# Fitting a nanobody to a mixed-charge surface

How can a binder complement a surface where acidic, basic and nonpolar side chains lie close together? A charge that attracts one residue may repel its neighbor. This was the problem posed by a site on a DUF4258 domain-containing protein from Sphingomonadales. All structures and binding outcomes here were computed, not measured.

Target sequence: MRQATAKTVVDFKPSAERIQQTIRAIAEKDHKVFFGPHSKRRMHERGITRLDAVRVLKKGHVDGVIVPGDKVGEWKCKITGKVKGSREIGVVTIVSNGTSIFVKTVEWEDL

Starting nanobody: QVQLQESGGGLVQPGGSLRLSCTASESLSTISRMGWYRQISGKERELVARIKFFSGRTDYSDSVKGRFTITRDNTKNTVYLQMNSLKRGDTAVYYCNASVLKDDETAHIWGQGTQVTVSS

The two are predicted to dock like this:
Amino acid sequence: MRQATAKTVVDFKPSAERIQQTIRAIAEKDHKVFFGPHSKRRMHERGITRLDAVRVLKKGHVDGVIVPGDKVGEWKCKITGKVKGSREIGVVTIVSNGTSIFVKTVEWEDL
Amino acid sequence: QVQLQESGGGLVQPGGSLRLSCTASESLSTISRMGWYRQISGKERELVARIKFFSGRTDYSDSVKGRFTITRDNTKNTVYLQMNSLKRGDTAVYYCNASVLKDDETAHIWGQGTQVTVSS
Repeated sequence: MRQATAKTVVDFKPSAERIQQTIRAIAEKDHKVFFGPHSKRRMHERGITRLDAVRVLKKGHVDGVIVPGDKVGEWKCKITGKVKGSREIGVVTIVSNGTSIFVKTVEWEDL
Repeated sequence: QVQLQESGGGLVQPGGSLRLSCTASESLSTISRMGWYRQISGKERELVARIKFFSGRTDYSDSVKGRFTITRDNTKNTVYLQMNSLKRGDTAVYYCNASVLKDDETAHIWGQGTQVTVSS
């Protein structure tokens, strides 16, 4: 696929199953999951730990649309999953080139 | 702006059935979940039933499990709540909710509510 040396590559939108598998694979390598200042503030405010967020990336499910990120090769989606068996969190992520995750925010899913 | 239109509420006797529907005004791919919440007079709004659009997974409150069923019309942004074996305690205003991803966070859209009254 990479005729990439001289031409713009058109990224095809991954299926929910494919991006979910990709996210899970990346999350097994903690050093490839990045948290910015915004996501750290939201987690602090909400009492959600980095460990909780990473667990949801490893075992959760895509819960919403998959949209392009800011750059070619980026896809944004939300992964949700339960923590401590009952309460659910959502982790809004950008997956970059299938190799790293940037966590945009973490939120409780109950209203 | 997306709006939710509920219908199907009304007056029914105990043991009866009703079917609620909720349609989003636009066919938006950004909707991740839709569901029903209810507010019983004098109480806080509580989850009744919710369906996740991508997985089809459902959640129900314990008080309605086995009696209520949420379903989605795959061809429309519409969900239905089939309410069977209704009890007086199910009397409430039922609100539709849709969850959408907006600016890296989840936003919620609410309907205006539809009254369900279970009374003889």

Numbering runs sequentially along each chain, without an antibody scheme. Residues belong to the binder unless identified as the target's. Each variant was built on the best design so far and compared with it.

## 1. S32N

Ser32, in CDR1, only grazed the target's Asp63 and Gly64. The S32N variant was predicted to bind better than the starting design.

Asn32 packed against target Gly64 and hydrogen-bonded to the backbone of target Val65. The longer amide probably reached a loop backbone that serine could not. The replacement was kept.

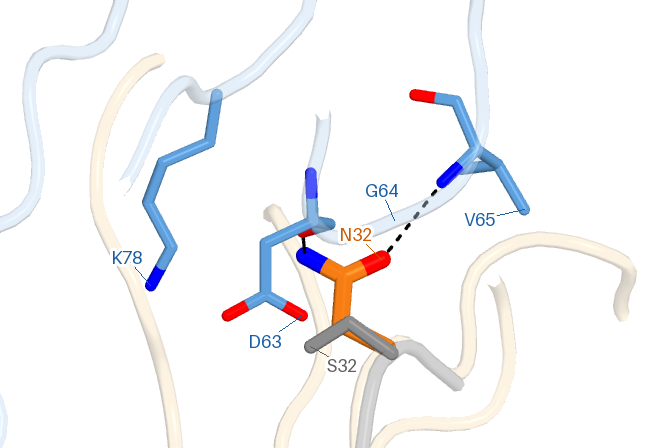
S32N near target Asp63, Gly64 and Val65, with the old side chain gray, the new one orange and target residues blue. Throughout, dashed lines are the polar contacts of just the one model drawn; some don't hold up in repeat predictions, and the text doesn't count them.

## 2. F54L

Phe54, in CDR2, rested on the target's Ala16, Val62, Gly64, Val65 and Ile66. The predicted binding verdict for F54L was an improvement.

Leu54 retained only target Ala16, Val62 and Gly64. The ring may have been awkward to accommodate, but the contacts alone did not explain the gain. Leucine was carried forward.

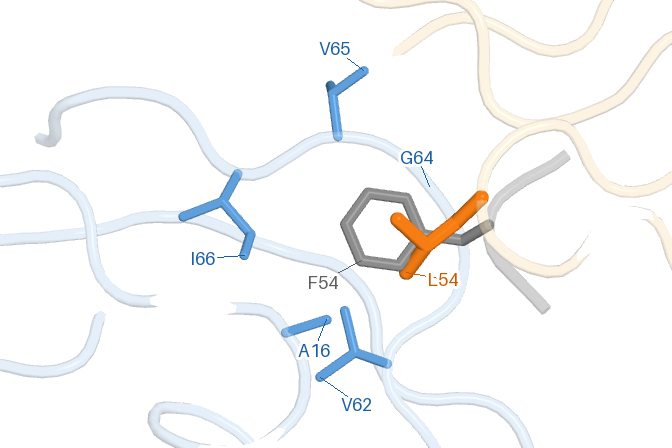
F54L beside target Ala16, Val62, Gly64, Val65 and Ile66.

## 3. T30V

Thr30, in CDR1, lightly touched target Val65. The prediction for T30V was essentially no effect on binding.

Valine made the same glancing contact, suggesting that the threonine hydroxyl contributed little. Thr30 stayed.

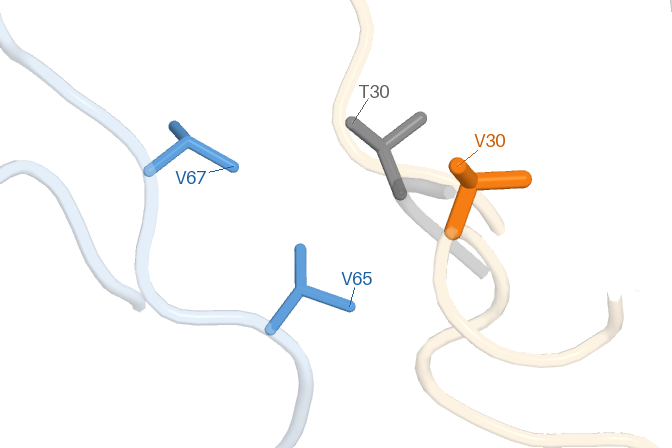
T30V near target Val65 and Val67.

## 4. L54G

Leu54 lay against the target's Ala16, Val62 and Gly64. In the L54G variant, predicted recognition of the target roughly equaled that of the best design so far.

Glycine merely skimmed this patch. Packing here therefore seemed dispensable, and the earlier gain may have come from removing phenylalanine. Leu54 was retained.

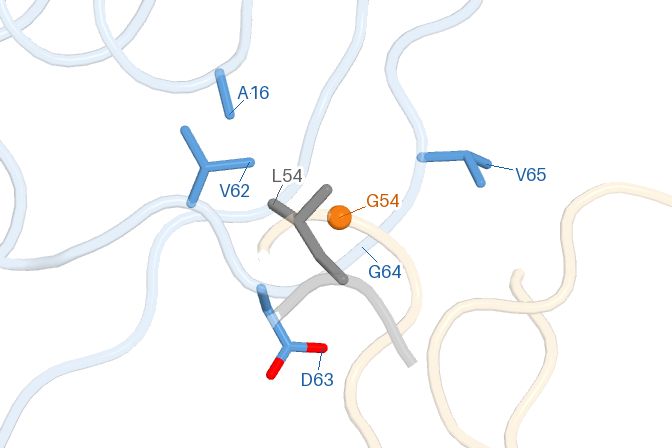
L54G beside target Ala16 and the loop from Val62 to Val65.

## 5. T30I, N32D and L54Y

Thr30 grazed target Val65, Asn32 bonded to that residue's backbone, and Leu54 covered target Ala16, Val62 and Gly64. With T30I, N32D and L54Y in place, predicted binding was far weaker.

Ile30 remained peripheral, and Tyr54 packed on target Val65. Asp32 traded the backbone bond for a salt bridge to target Lys78, but lay near the target's acidic Glu109. Arg33 lost its bridges to target Asp63 and Glu88. Disrupted charge pairing was a plausible cause, though no replacement could be singled out. All were dropped.

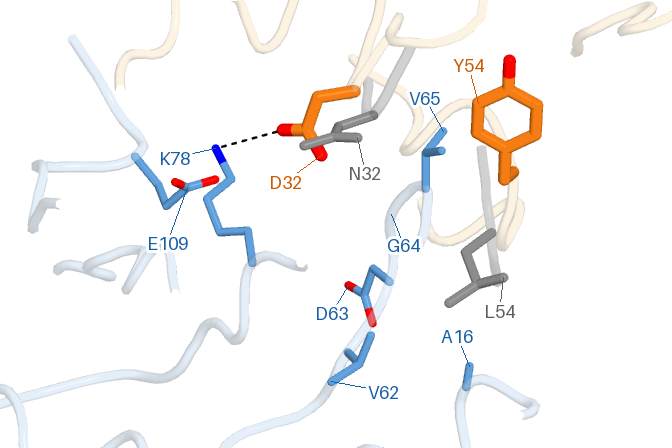
N32D and L54Y with target residues including Val65, Lys78 and Glu109.

## 6. S29L

Ser29, in CDR1, had only marginal contact with target Val65. The S29L variant was judged equivalent in predicted binding.

Leucine came no closer to engaging the target, so its nonpolar bulk apparently found nothing to cover. Ser29 stayed.

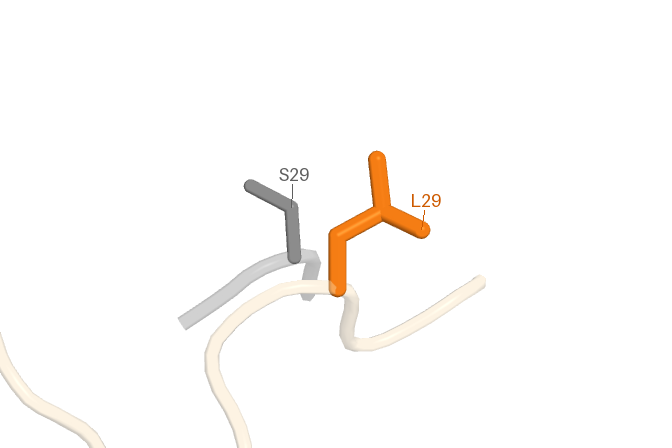
S29L, with no target residue close enough to be drawn.

## 7. R33Y

Arg33, in CDR1, formed salt bridges with the target's Asp63, Glu88 and Glu109. For R33Y, the computed verdict was much worse binding.

Tyr33 only brushed target Glu109, and framework residues Tyr37 and Trp110 lost their packing on target Leu111. A neutral ring presumably could not replace a guanidinium group among clustered carboxylates. Arginine was retained.

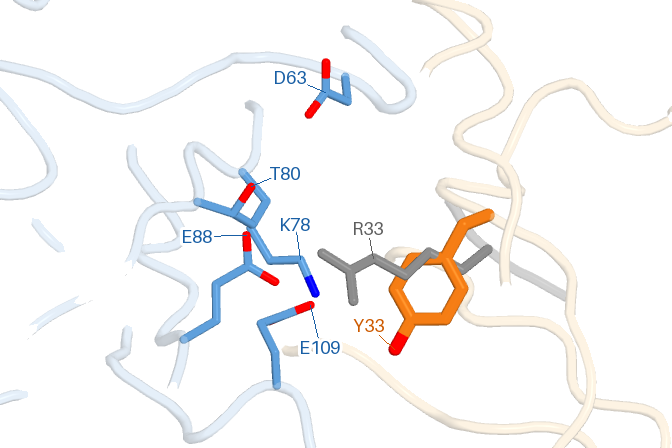
R33Y among target Asp63, Glu88 and Glu109.

## 8. T30S, R33Y and L54Y

Thr30 skimmed target Val65, Arg33 bridged the acidic cluster, and Leu54 contacted target Ala16, Val62 and Gly64. Together, T30S, R33Y and L54Y were predicted to reduce binding sharply.

Ser30 stayed marginal, Tyr33 hydrogen-bonded to the backbone of target Glu109, and Tyr54 made a backbone bond with target Asp63. Tyr37 and Trp110 again left target Leu111. R33Y alone had produced a large loss, so it probably sufficed here. The set was discarded.

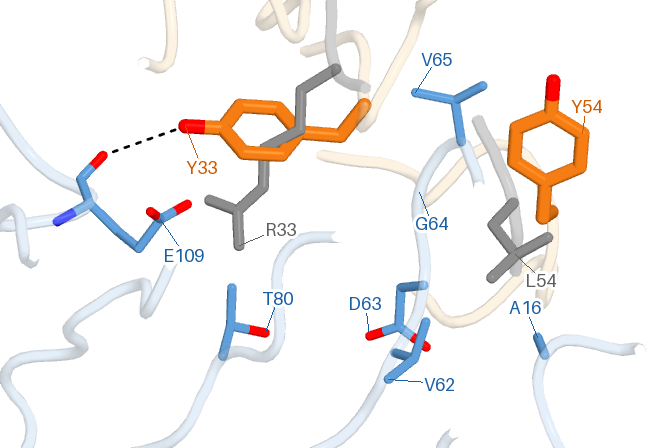
L54Y and R33Y with target residues including Asp63, Gly64 and Glu109.

## 9. S29V

Ser29 sat at the fringe of target Val65. In the S29V variant, modelled recognition was about equal to that of the best design so far.

Valine, like leucine, made only slight contact, suggesting a tolerant edge position. It was not adopted.

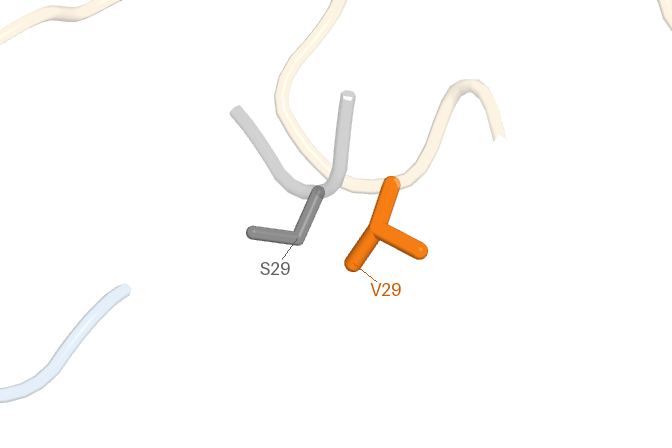
S29V, with no target residue near enough to appear.

## 10. S99K

Ser99, in CDR3, lay just within reach of target Lys78. With S99K in place, binding was expected to be far weaker.

Lys99 hydrogen-bonded to the backbone of target Leu111 but brought positive charge close to target Lys78. Arg33 lost its bridges to target Asp63 and Glu88, and Tyr37 left target Leu111. Repulsion and crowding may both have disturbed the interface. Serine stayed.

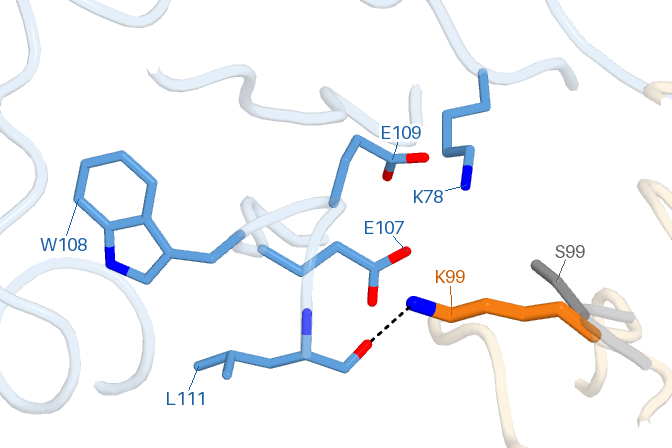
S99K near target Lys78, Glu107, Glu109 and Leu111.

## 11. I31F, S99E and D104E

Ile31 in CDR1 grazed target Val65, Ser99 grazed target Lys78, and Asp104 in CDR3 bridged target Lys76 and Lys104. The variant combining I31F, S99E and D104E was judged worse in predicted binding.

Phe31 remained peripheral. Glu104 packed on target His38 and, of the lysine bridges, kept only that to target Lys104. Glu99 paired with target Lys78 but approached target Glu107 and Glu109, while Arg33 lost the same bridges as with Lys99. Either charge at position 99 may thus meet repulsion, although this variant did not isolate S99E. None was kept.

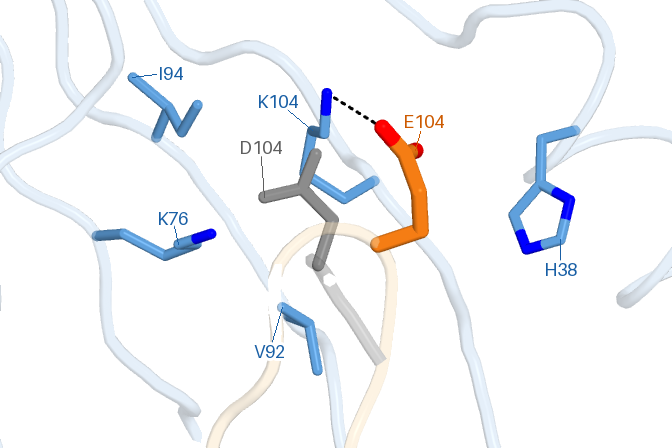
D104E near target His38, Lys76 and Lys104.

## 12. R50N

Arg50, in CDR2, formed a salt bridge with target Glu88. The predicted verdict for R50N was worsened binding.

Asn50 found no stable partner, and the binder's Asp59 now lay near target Glu88. Arginine had probably both attracted that carboxylate and offset the neighboring negative charge. It was retained.

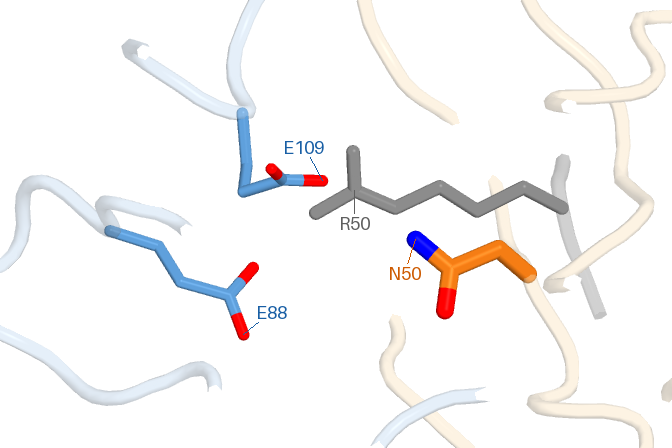
R50N near target Glu88 and Glu109.

## 13. K52N, E105Q and T106N

Lys52, in CDR2, packed on target Asp63 and bridged target Glu88. In CDR3, Glu105 engaged target His38, Arg42 and Thr105, while Thr106 hydrogen-bonded to target Lys78 and Glu107. The prediction for K52N, E105Q and T106N together was greatly reduced binding.

Asn52 hydrogen-bonded to target Asp63, and Asn106 to target Lys78 and Glu109, but Gln105 scarcely reached target His38 and Arg42. Losing the salt bridges at positions 52 and 105 was a likely cause, with individual shares unknown. The set was rejected.

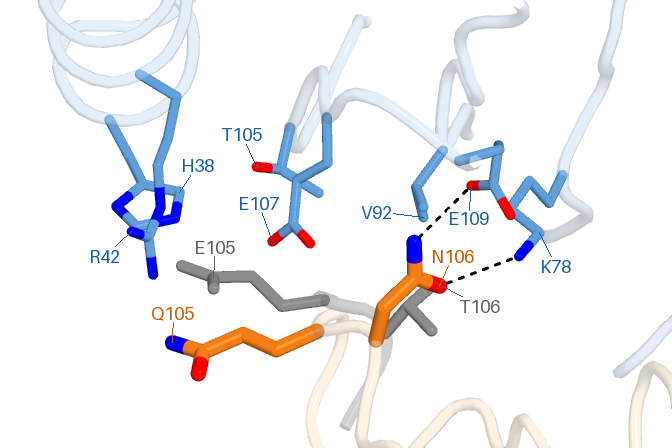
T106N and E105Q with target residues including His38, Arg42, Lys78 and Glu107.

## 14. D103G

Asp103, in CDR3, had no persistent contact with the target. In the D103G variant, predicted recognition improved over the best design so far.

The Gly103 backbone hydrogen-bonded to target Lys76. Glycine's conformational freedom may have let the loop turn toward this strand residue. The replacement was kept.

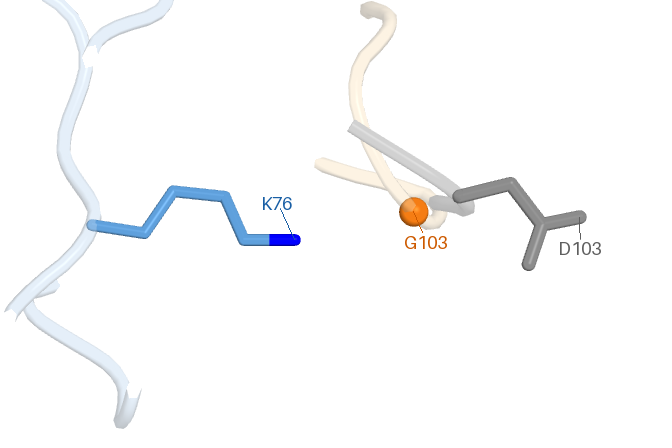
D103G beside target Lys76.

## 15. K52R, F53L and S55T

Lys52 lay on target Asp63 and paired with target Glu88, whereas its CDR2 neighbors Phe53 and Ser55 had no steady partners. With K52R, F53L and S55T in place, predicted binding was stronger.

Arg52 bridged both target Asp63 and Glu88, while Leu53 and Thr55 still made no lasting contact. The added bridge was a tempting explanation, but this variant could not separate it from effects on loop shape. All three replacements were carried forward.

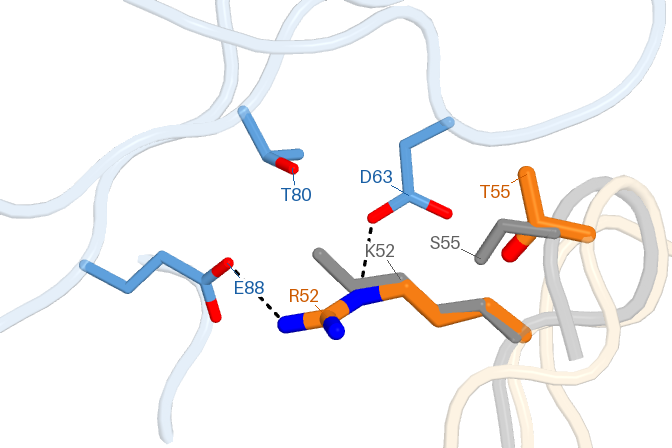
K52R and S55T with target Asp63, Thr80 and Glu88.

## 16. D104N

Asp104 formed salt bridges with target Lys76 and Lys104. The D104N variant was judged about equal in predicted binding.

Asn104 hydrogen-bonded to target Lys76 and still packed on target Lys104. A neutral polar group of similar size apparently sufficed. Aspartate stayed.

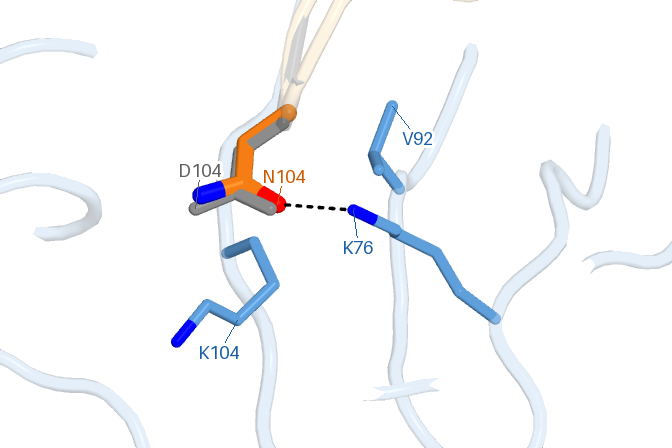
D104N near target Lys76, Val92 and Lys104.

## 17. R52L, N97F and L101V

Arg52 bridged target Asp63 and Glu88. In CDR3, Asn97 brushed target Leu111, and Leu101 packed on target Lys76 and Val92. The computed verdict for R52L, N97F and L101V together was far worse binding.

Leu52 touched target Asp63 without any salt bridge, Phe97 packed on target Leu111, and Val101 shifted to target Lys78. Asn32 also lost its backbone bond to target Val65. The new packing probably could not offset these losses, though no single cause was isolated. All were dropped.

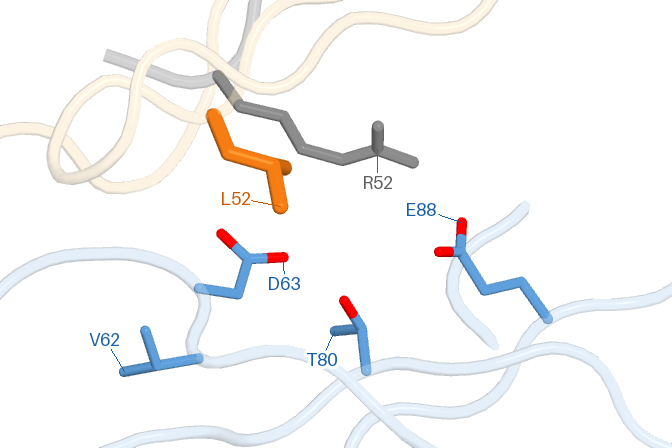
R52L near target Val62, Asp63, Thr80 and Glu88.

## 18. R52K

Arg52 paired with target Asp63 and Glu88. R52K was predicted to leave binding essentially unchanged.

Lys52 kept the bridge to target Glu88 and the packing on target Asp63. Arginine's extra bridge thus seemed unnecessary, hinting that F53L or S55T contributed to the earlier gain in ways the contacts did not reveal. Arg52 remained.

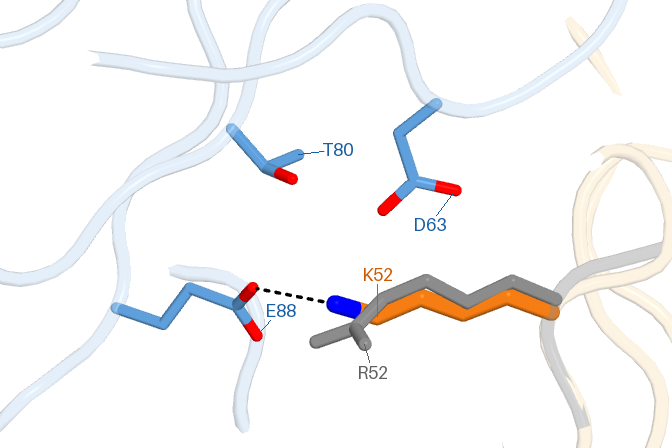
R52K near target Asp63, Thr80 and Glu88.

## What the target wants from a binder

The best design overall was variant 15, carrying S32N, K52R, F53L, F54L, S55T and D103G. It was predicted to bind far better than the start, with a confidently modelled interface.

Final sequence: QVQLQESGGGLVQPGGSLRLSCTASESLSTINRMGWYRQISGKERELVARIRLLTGRTDYSDSVKGRFTITRDNTKNTVYLQMNSLKRGDTAVYYCNASVLKGDETAHIWGQGTQVTVSS

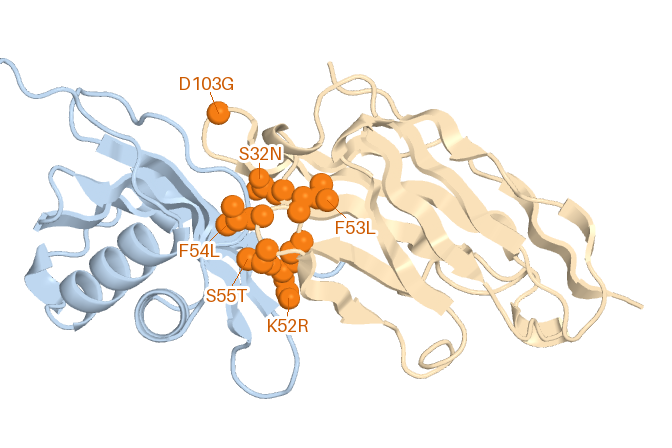
The whole final complex, with the target pale blue, the binder pale orange and side chains that differ from the start as orange spheres.

The predictions favored positive charge facing the target's Asp63, Glu88 and Glu109: arginine at 33 and 50, and arginine or lysine at 52. They also favored backbone hydrogen bonding, through the Asn32 side chain to the target's loop and through the Gly103 main chain to target Lys76.

Position 104 accepted aspartate or asparagine, and position 54 did better with leucine than phenylalanine, with glycine serving about as well. Positions 29 and 30 tolerated the nonpolar replacements tried singly, without benefit. Leu101, Glu105 and Thr106 engaged the target's strands and helix, but were changed only in combinations, so the case for keeping them was less direct. Tyr37, His108 and Trp110 packed on target Leu111 and were never replaced.

The predictions argued against neutralizing Arg33 or Arg50, placing lysine at 99 and, less certainly, adding acids at 32 or 99. Near the target's intermingled Lys78, Glu107 and Glu109, they favored neutral polar side chains.